# A minibinder against a DUF432 domain-containing protein

Our target was a DUF432 domain-containing protein from the Bacteroidota/Chlorobiota group.

Target sequence: MPTNVSRYGSFPLDDSFVCENFKFSLINKANSYLYRRETIDNNIKSSTLSYVECDEIIIQPSEPLVEDLPKTLIMLEFEEPLVLLPESKLNGFTTFPISIAIFLKDKRKHYLIDLFNISRLKFALYGNPHNGSVCRYWKTNFLLEPFETTIFETALLELELENTSSSTIKLTKLILDFAYIRLYYKERQAKTKARAKIQSELYCETEFLDTNEKEGFIQTIDLIPTKLLSSSKFIMTNGL

Starting binder sequence: QSYLEDPDDGPNMIDLVRLAIKQGILKPNGELIEEIRDLLQEADEAMDTDPERFEELLEELKEAVDEAFEEQMSDESSSN

Structure prediction before any mutation:
Amino acid sequence: MPTNVSRYGSFPLDDSFVCENFKFSLINKANSYLYRRETIDNNIKSSTLSYVECDEIIIQPSEPLVEDLPKTLIMLEFEEPLVLLPESKLNGFTTFPISIAIFLKDKRKHYLIDLFNISRLKFALYGNPHNGSVCRYWKTNFLLEPFETTIFETALLELELENTSSSTIKLTKLILDFAYIRLYYKERQAKTKARAKIQSELYCETEFLDTNEKEGFIQTIDLIPTKLLSSSKFIMTNGL
Amino acid sequence: QSYLEDPDDGPNMIDLVRLAIKQGILKPNGELIEEIRDLLQEADEAMDTDPERFEELLEELKEAVDEAFEEQMSDESSSN
Repeated sequence: MPTNVSRYGSFPLDDSFVCENFKFSLINKANSYLYRRETIDNNIKSSTLSYVECDEIIIQPSEPLVEDLPKTLIMLEFEEPLVLLPESKLNGFTTFPISIAIFLKDKRKHYLIDLFNISRLKFALYGNPHNGSVCRYWKTNFLLEPFETTIFETALLELELENTSSSTIKLTKLILDFAYIRLYYKERQAKTKARAKIQSELYCETEFLDTNEKEGFIQTIDLIPTKLLSSSKFIMTNGL
Repeated sequence: QSYLEDPDDGPNMIDLVRLAIKQGILKPNGELIEEIRDLLQEADEAMDTDPERFEELLEELKEAVDEAFEEQMSDESSSN
């Protein structure tokens, strides 16, 4: 009998899982597992896995990392530009795209067995060929209050925006380095937090932050090792 | 299904494609790589001299790049 569930979490080991917009199977073959995943867009992945004694499957959100592509930068473009007055702050919420990570778990270890996304991310160029960056691209909206995001596709990103300059700033986009994302989830929600400190039209620092409110949320298993005891800032120098 | 976005307008699309190829993000096959290279050169030549032709070339470039990504993503993810 398939496990019918559309939520993040840990589940007892089973042969088949059916979720809202994907399904996968894990068939035990004595000394191996046969894994198969199928998304609503008919993207199919099959794998033969060596056997490990496991008792759980984890379905969690993750960084929007695509295997074999080395880029961890993402451009968030706001459908409506934000106007930040001199020496002001603006806090709010937006969507952030996520991938889905499937793990096998034994008592001590997690084994990543699949990583995929439902939403296809575009690529965009931030800057010029000499000092620019090819980024993932995501168009989104900025809202003052938290809202429900679409499970398996997005997380809620809390943004702290600060204009420390003496000029009014029109903010159309942010570049974030999701290698340093701190991502949390509940059953049907994922969330993360970032800030942008704008020092001029030509200089903005962005970084992911830890969230202050963790009521009932579980921190994800990181796919990209982050440096302990430090935050890495990304410096936007090619416009806002 | 477009894989590329140019929020700042068409000239950045040429740079985006060139940089994506240089960085190994986009890996067109032999037929597509030659088509894309030709479109990039034609678009460069038209950019300042023939705006209508430039826009046509950008659309052709976008289609060729999307085809290359589609083939690339299918090869990397599919096993059946």

Every structure and binding outcome here came from computation, and none from experiment.

## 1. A20S

We began in the binder's first helix with A20S, where the alanine only grazed the target's V134. The candidate was predicted to bind worse and had no reliable pose. A hydroxyl may have been unwelcome beside a nonpolar valine, though so faint a contact offered little evidence.

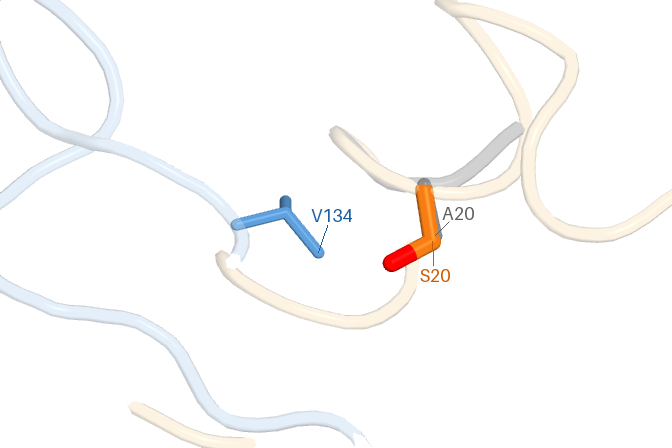
A20S near target V134, overlaid on the parent's pose, with the old side chain gray, the new one orange and target residues blue. Only one of the repeated predictions is pictured each time, with dashes for its possible hydrogen bonds; the description keeps to bonds found in a majority of the models.

## 2. Q1E

Next came Q1E at the binder's N-terminus, where the glutamine hydrogen-bonded to target R120. The mutation was predicted to be neutral. You might have expected a salt bridge, but the glutamate merely brushed the arginine, suggesting that the original bond mattered little.

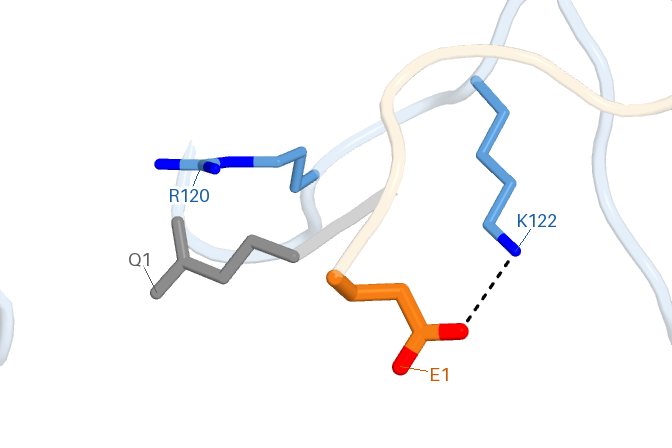
Q1E with target R120 and K122.

## 3. S78A

At the other end of the chain, S78A replaced a loop serine with no lasting target contact. Predicted binding was essentially unchanged. The alanine found no partner either, so the mutation probably had little to act on.

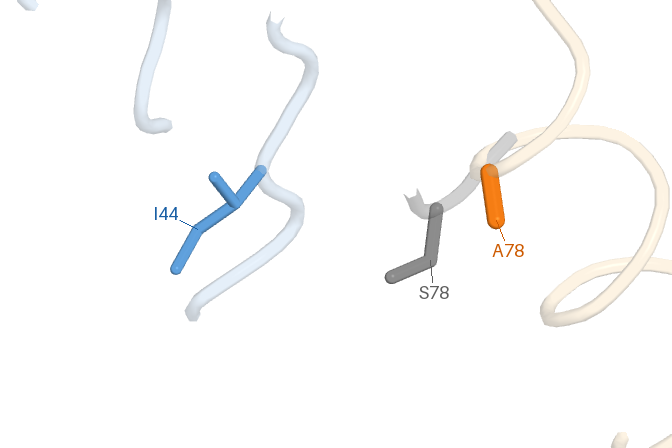
S78A with target I44.

## 4. D15E

Back in the first helix, D15E lengthened an aspartate that rested against target P129. The result was a predicted loss, and the candidate could not be placed with confidence. Proline offers a carboxylate no charged partner, and the longer side chain may have been harder to accommodate.

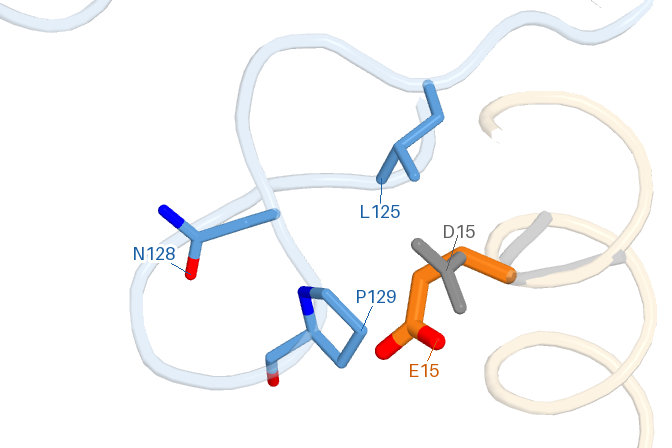
D15E overlaid on the parent's pose, with target L125, N128 and P129.

## 5. Q23Y

Further along that helix, Q23Y put an aromatic ring in place of a glutamine hydrogen-bonded to target K71. This candidate was a poorer predicted binder, with an uncertain pose. Presumably the rigid tyrosine could not reproduce the hydrogen-bonding geometry of the flexible amide.

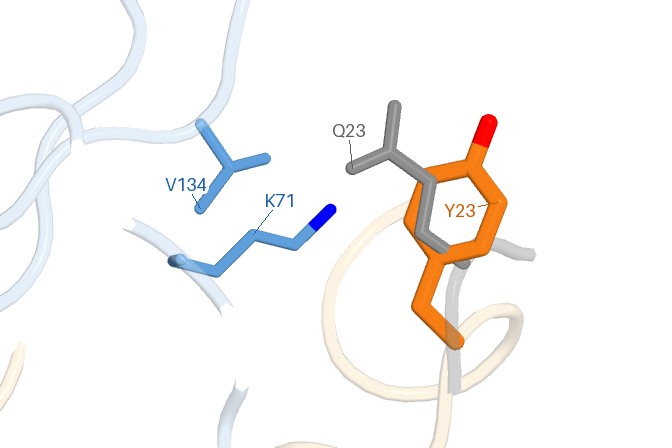
Q23Y with target K71 and V134.

## 6. P7L

Now consider P7L, in the binder's N-terminal loop, where the proline lightly touched target M75, E77, A124 and Y137. The candidate was predicted to bind better and became the parent sequence. Leucine packed against M75, A124 and Y137, so its longer reach probably turned glancing contacts into useful hydrophobic ones.

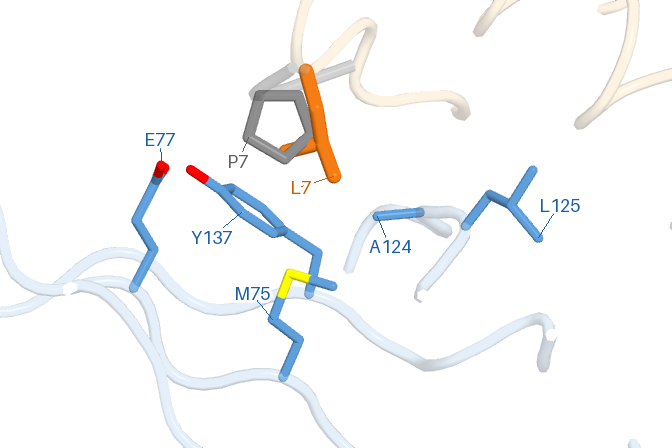
P7L with target M75, E77, A124, L125 and Y137.

## 7. Q23Y

With L7 in place, Q23Y again replaced the glutamine bonded to target K71. This time the predicted loss was large, and once more no dependable pose emerged. Better packing in the loop apparently could not make up for losing the amide.

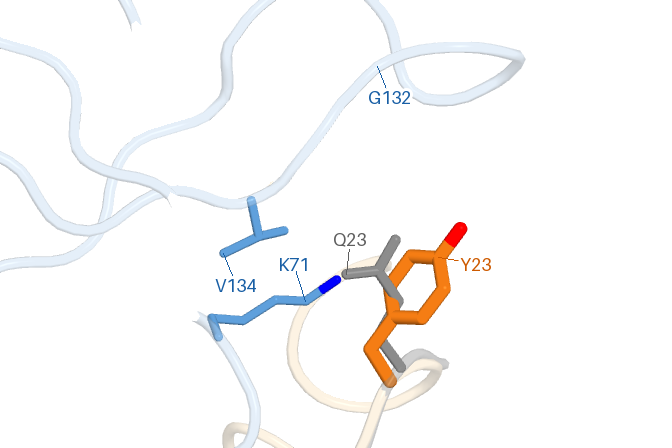
Q23Y overlaid on the parent's pose, with target K71, G132 and V134.

## 8. D15A

D15A trimmed the aspartate lying against target P129 down to a methyl group. The mutation was expected to enhance affinity, and it joined P7L in the parent sequence.

Alanine kept the P129 contact. Nearby, binder L19 left target V134 for L125 and G132, while binder Q23 gained a hydrogen bond to the backbone of G132. Taken with D15E, this suggested that a small, uncharged residue let the helix settle more snugly against the target's loop.

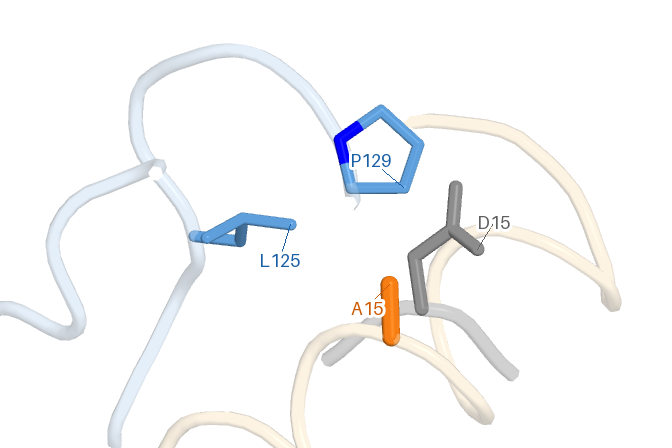
D15A with target L125 and P129.

## 9. L16E

One residue along, L16E introduced an acid where leucine packed against target A124, L125 and V134. The candidate was predicted to bind far worse and lacked a trustworthy pose. Burying a carboxylate among nonpolar side chains strips away its water without compensation, which was the likely problem here.

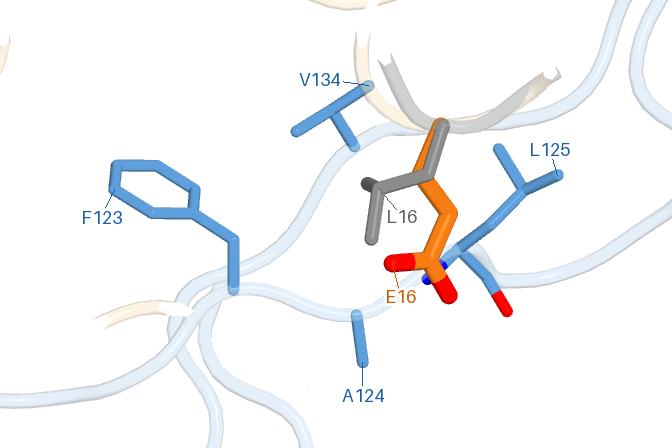
L16E with target F123, A124, L125 and V134.

## 10. Q72F

In the binder's third helix, Q72F replaced a glutamine that just reached target L69. Predicted affinity stayed about the same, and the mutation was not kept.

The ring only skimmed target E67 and D68, an unpromising surface for phenylalanine. Elsewhere, binder I25 picked up packing with target L69, and binder M73 with V66, but binder D75 came close to the like-charged E67. These changes may have cancelled out.

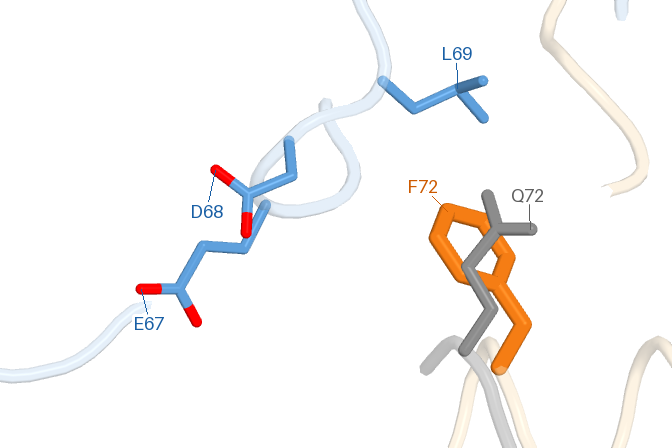
Q72F with target E67, D68 and L69.

## 11. L19W

L19W enlarged a first-helix leucine that sat against target L125, P129 and G132. The mutation was predicted to be strongly deleterious.

The binder shifted, and tryptophan lay against target L69, K71, F123 and V134 instead. Binder N12 gained contacts with L125 and the G127 backbone, but L7 lost M75 and A124, Q23 lost its bond to G132, and E5 approached the target's acidic E77. The ring was probably too large for the leucine's site, and found room at the expense of the surrounding fit.

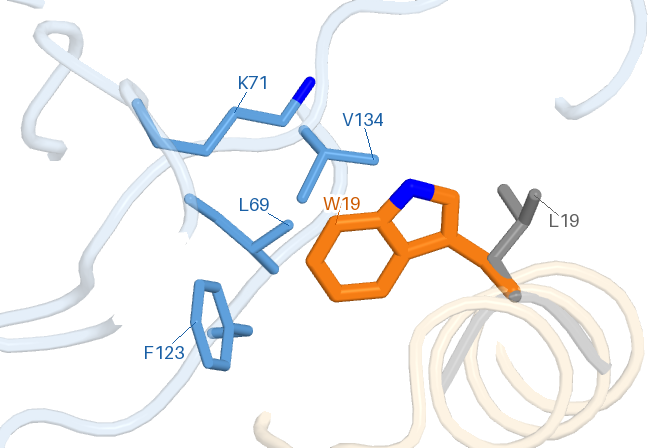
L19W with target L69, K71, F123 and V134, the parent overlaid on the candidate's pose.

## 12. F69R

Returning to the binder's third helix, F69R exchanged a phenylalanine that packed against target F123. This was expected to reduce affinity sharply, and no convincing pose was found. The likely cost was twofold: an aromatic pairing disappeared, and a positive charge arrived beside a hydrophobic patch, near target R120.

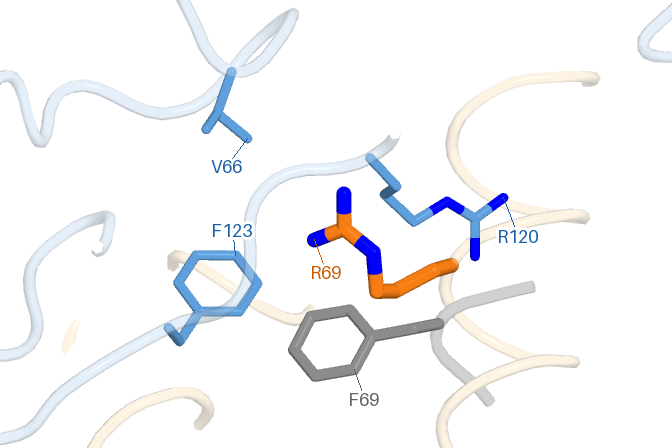
F69R with target V66, R120 and F123.

## 13. D44T

D44T lay in the binder's second helix, where the aspartate made no persistent contact with the target. The candidate was a better predicted binder, so the parent sequence now carried P7L+D15A+D44T.

Threonine stayed clear of the target too. Binder L16 gained packing against target F123, while L7 lost its contacts with M75 and A124. An indirect effect was possible, but the contacts did not explain the gain.

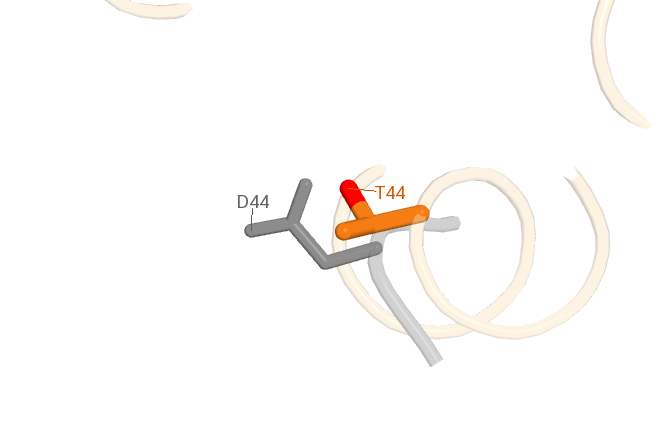
D44T, with no target residue close enough to draw.

## 14. Q23Y

On this parent, Q23Y replaced a glutamine that hydrogen-bonded to target K71 and the backbones of G132 and V134, and also packed against V134. The candidate was a much poorer predicted binder.

In a shifted pose, tyrosine touched target P70 and V134 but made none of those hydrogen bonds. Binder L4 and N12 found new packing, while E5, L16 and L19 lost theirs against K122, F123 and L125, respectively. Across all three backgrounds, the simplest reading was that this site needed the amide's hydrogen bonding more than a ring's bulk.

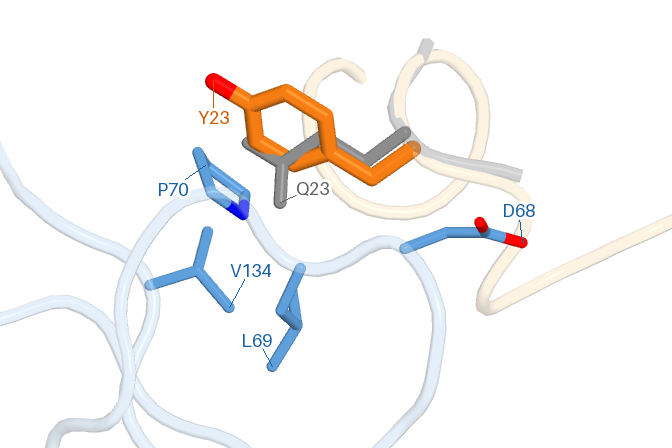
Q23Y with target D68, L69, P70 and V134, the parent overlaid on the candidate's pose.

## 15. E71Q

E71Q removed a charge from the binder's third helix, at a position with no stable target contact. It was predicted to be deleterious. The glutamine made no contact either, yet binder L16 and M73 both lost their packing against target F123. That may have accounted for the result, although the link to position 71 was unclear.

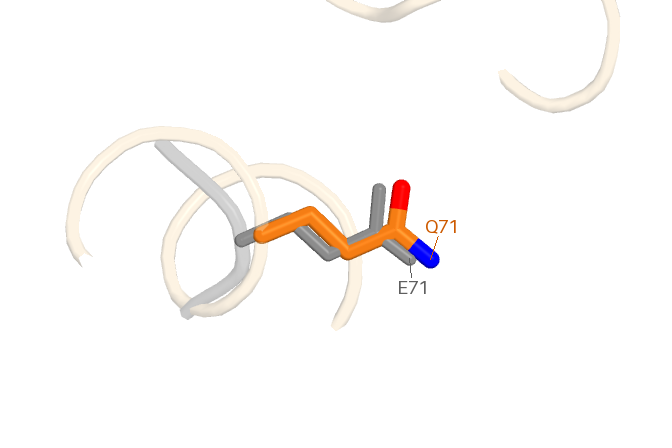
E71Q, the parent overlaid on the candidate's pose, with no target residue close enough to draw.

## 16. I21L

I21L swapped a first-helix isoleucine, which did not engage the target, for its isomer. The predicted effect was neutral, and the parent sequence stood. Leucine also stayed off the interface, and although binder Q1 gained packing against target R120, so conservative a swap probably disturbed little.

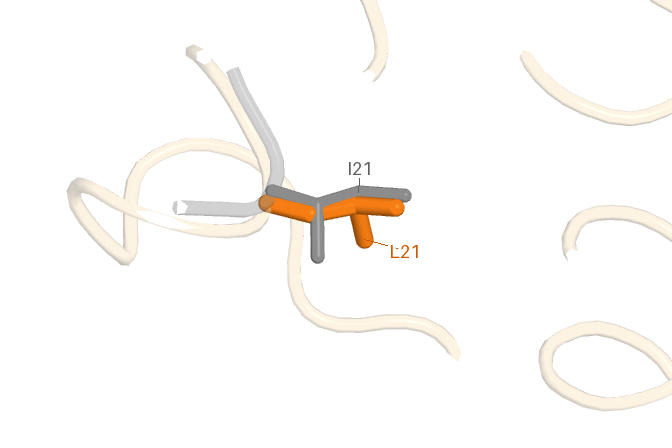
I21L, with no target residue close enough to draw.

## 17. M73E

In the third helix, M73E replaced a methionine packed against target F123. The candidate was predicted to bind worse.

Glutamate formed a salt bridge with target R120, and binder Q1 and L7 gained packing against R120 and Y137, respectively. However, both position 73 and binder L16 lost touch with F123. The ion pair was apparently worth less than the hydrophobic cover it displaced.

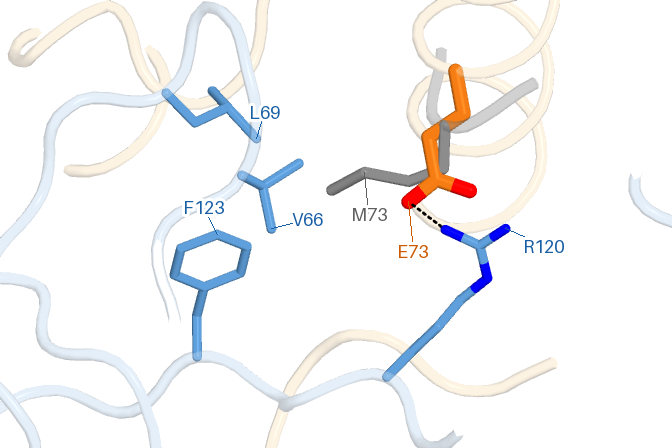
M73E with target V66, L69, R120 and F123.

## What this target wants from a binder

The best design carried P7L+D15A+D44T. It was predicted to bind far better than the starting binder, with a confidently modelled interface.

Final binder sequence: QSYLEDLDDGPNMIALVRLAIKQGILKPNGELIEEIRDLLQEATEAMDTDPERFEELLEELKEAVDEAFEEQMSDESSSN

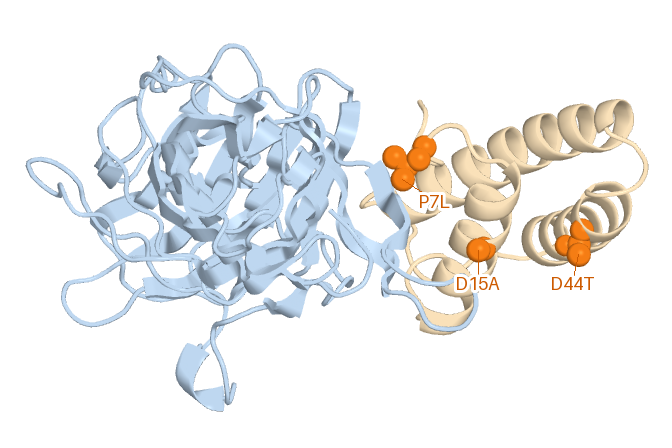
The final complex, with the target pale blue, the binder pale orange and the side chains that differ from the start as orange spheres.

So what did the predictions favor? Above all, they favored nonpolar cover for the target's F123, A124, L125 and V134. Binder L16 touched this whole patch, and I25, F69 and M73 joined it around F123. Charges at binder positions 16, 69 and 73 all brought predicted losses, even when a salt bridge formed.

Along the target's loop around P129, size seemed to matter. The predictions preferred alanine to either acid at binder position 15, and leucine to tryptophan at 19. At 23 they consistently chose glutamine, which bonded to target K71 and the backbone, over tyrosine. At 20, alanine fared better than serine.

In the binder's N-terminal loop, Y3 and E5 made backbone hydrogen bonds with target F123, with Y3 also bonding to R120 and E5 forming a salt bridge with K122. Neither was mutated, nor was I25, so their importance rested on contacts alone. Leucine was favored over proline at 7, although its packing did not persist in the final model. Away from the interface, T44 and E71 were preferred for reasons that remained unclear.

In short, the predictions favored keeping charge off the hydrophobic patch, keeping extra bulk away from the target's loop, and leaving the hydrogen bonds of binder Q23 intact.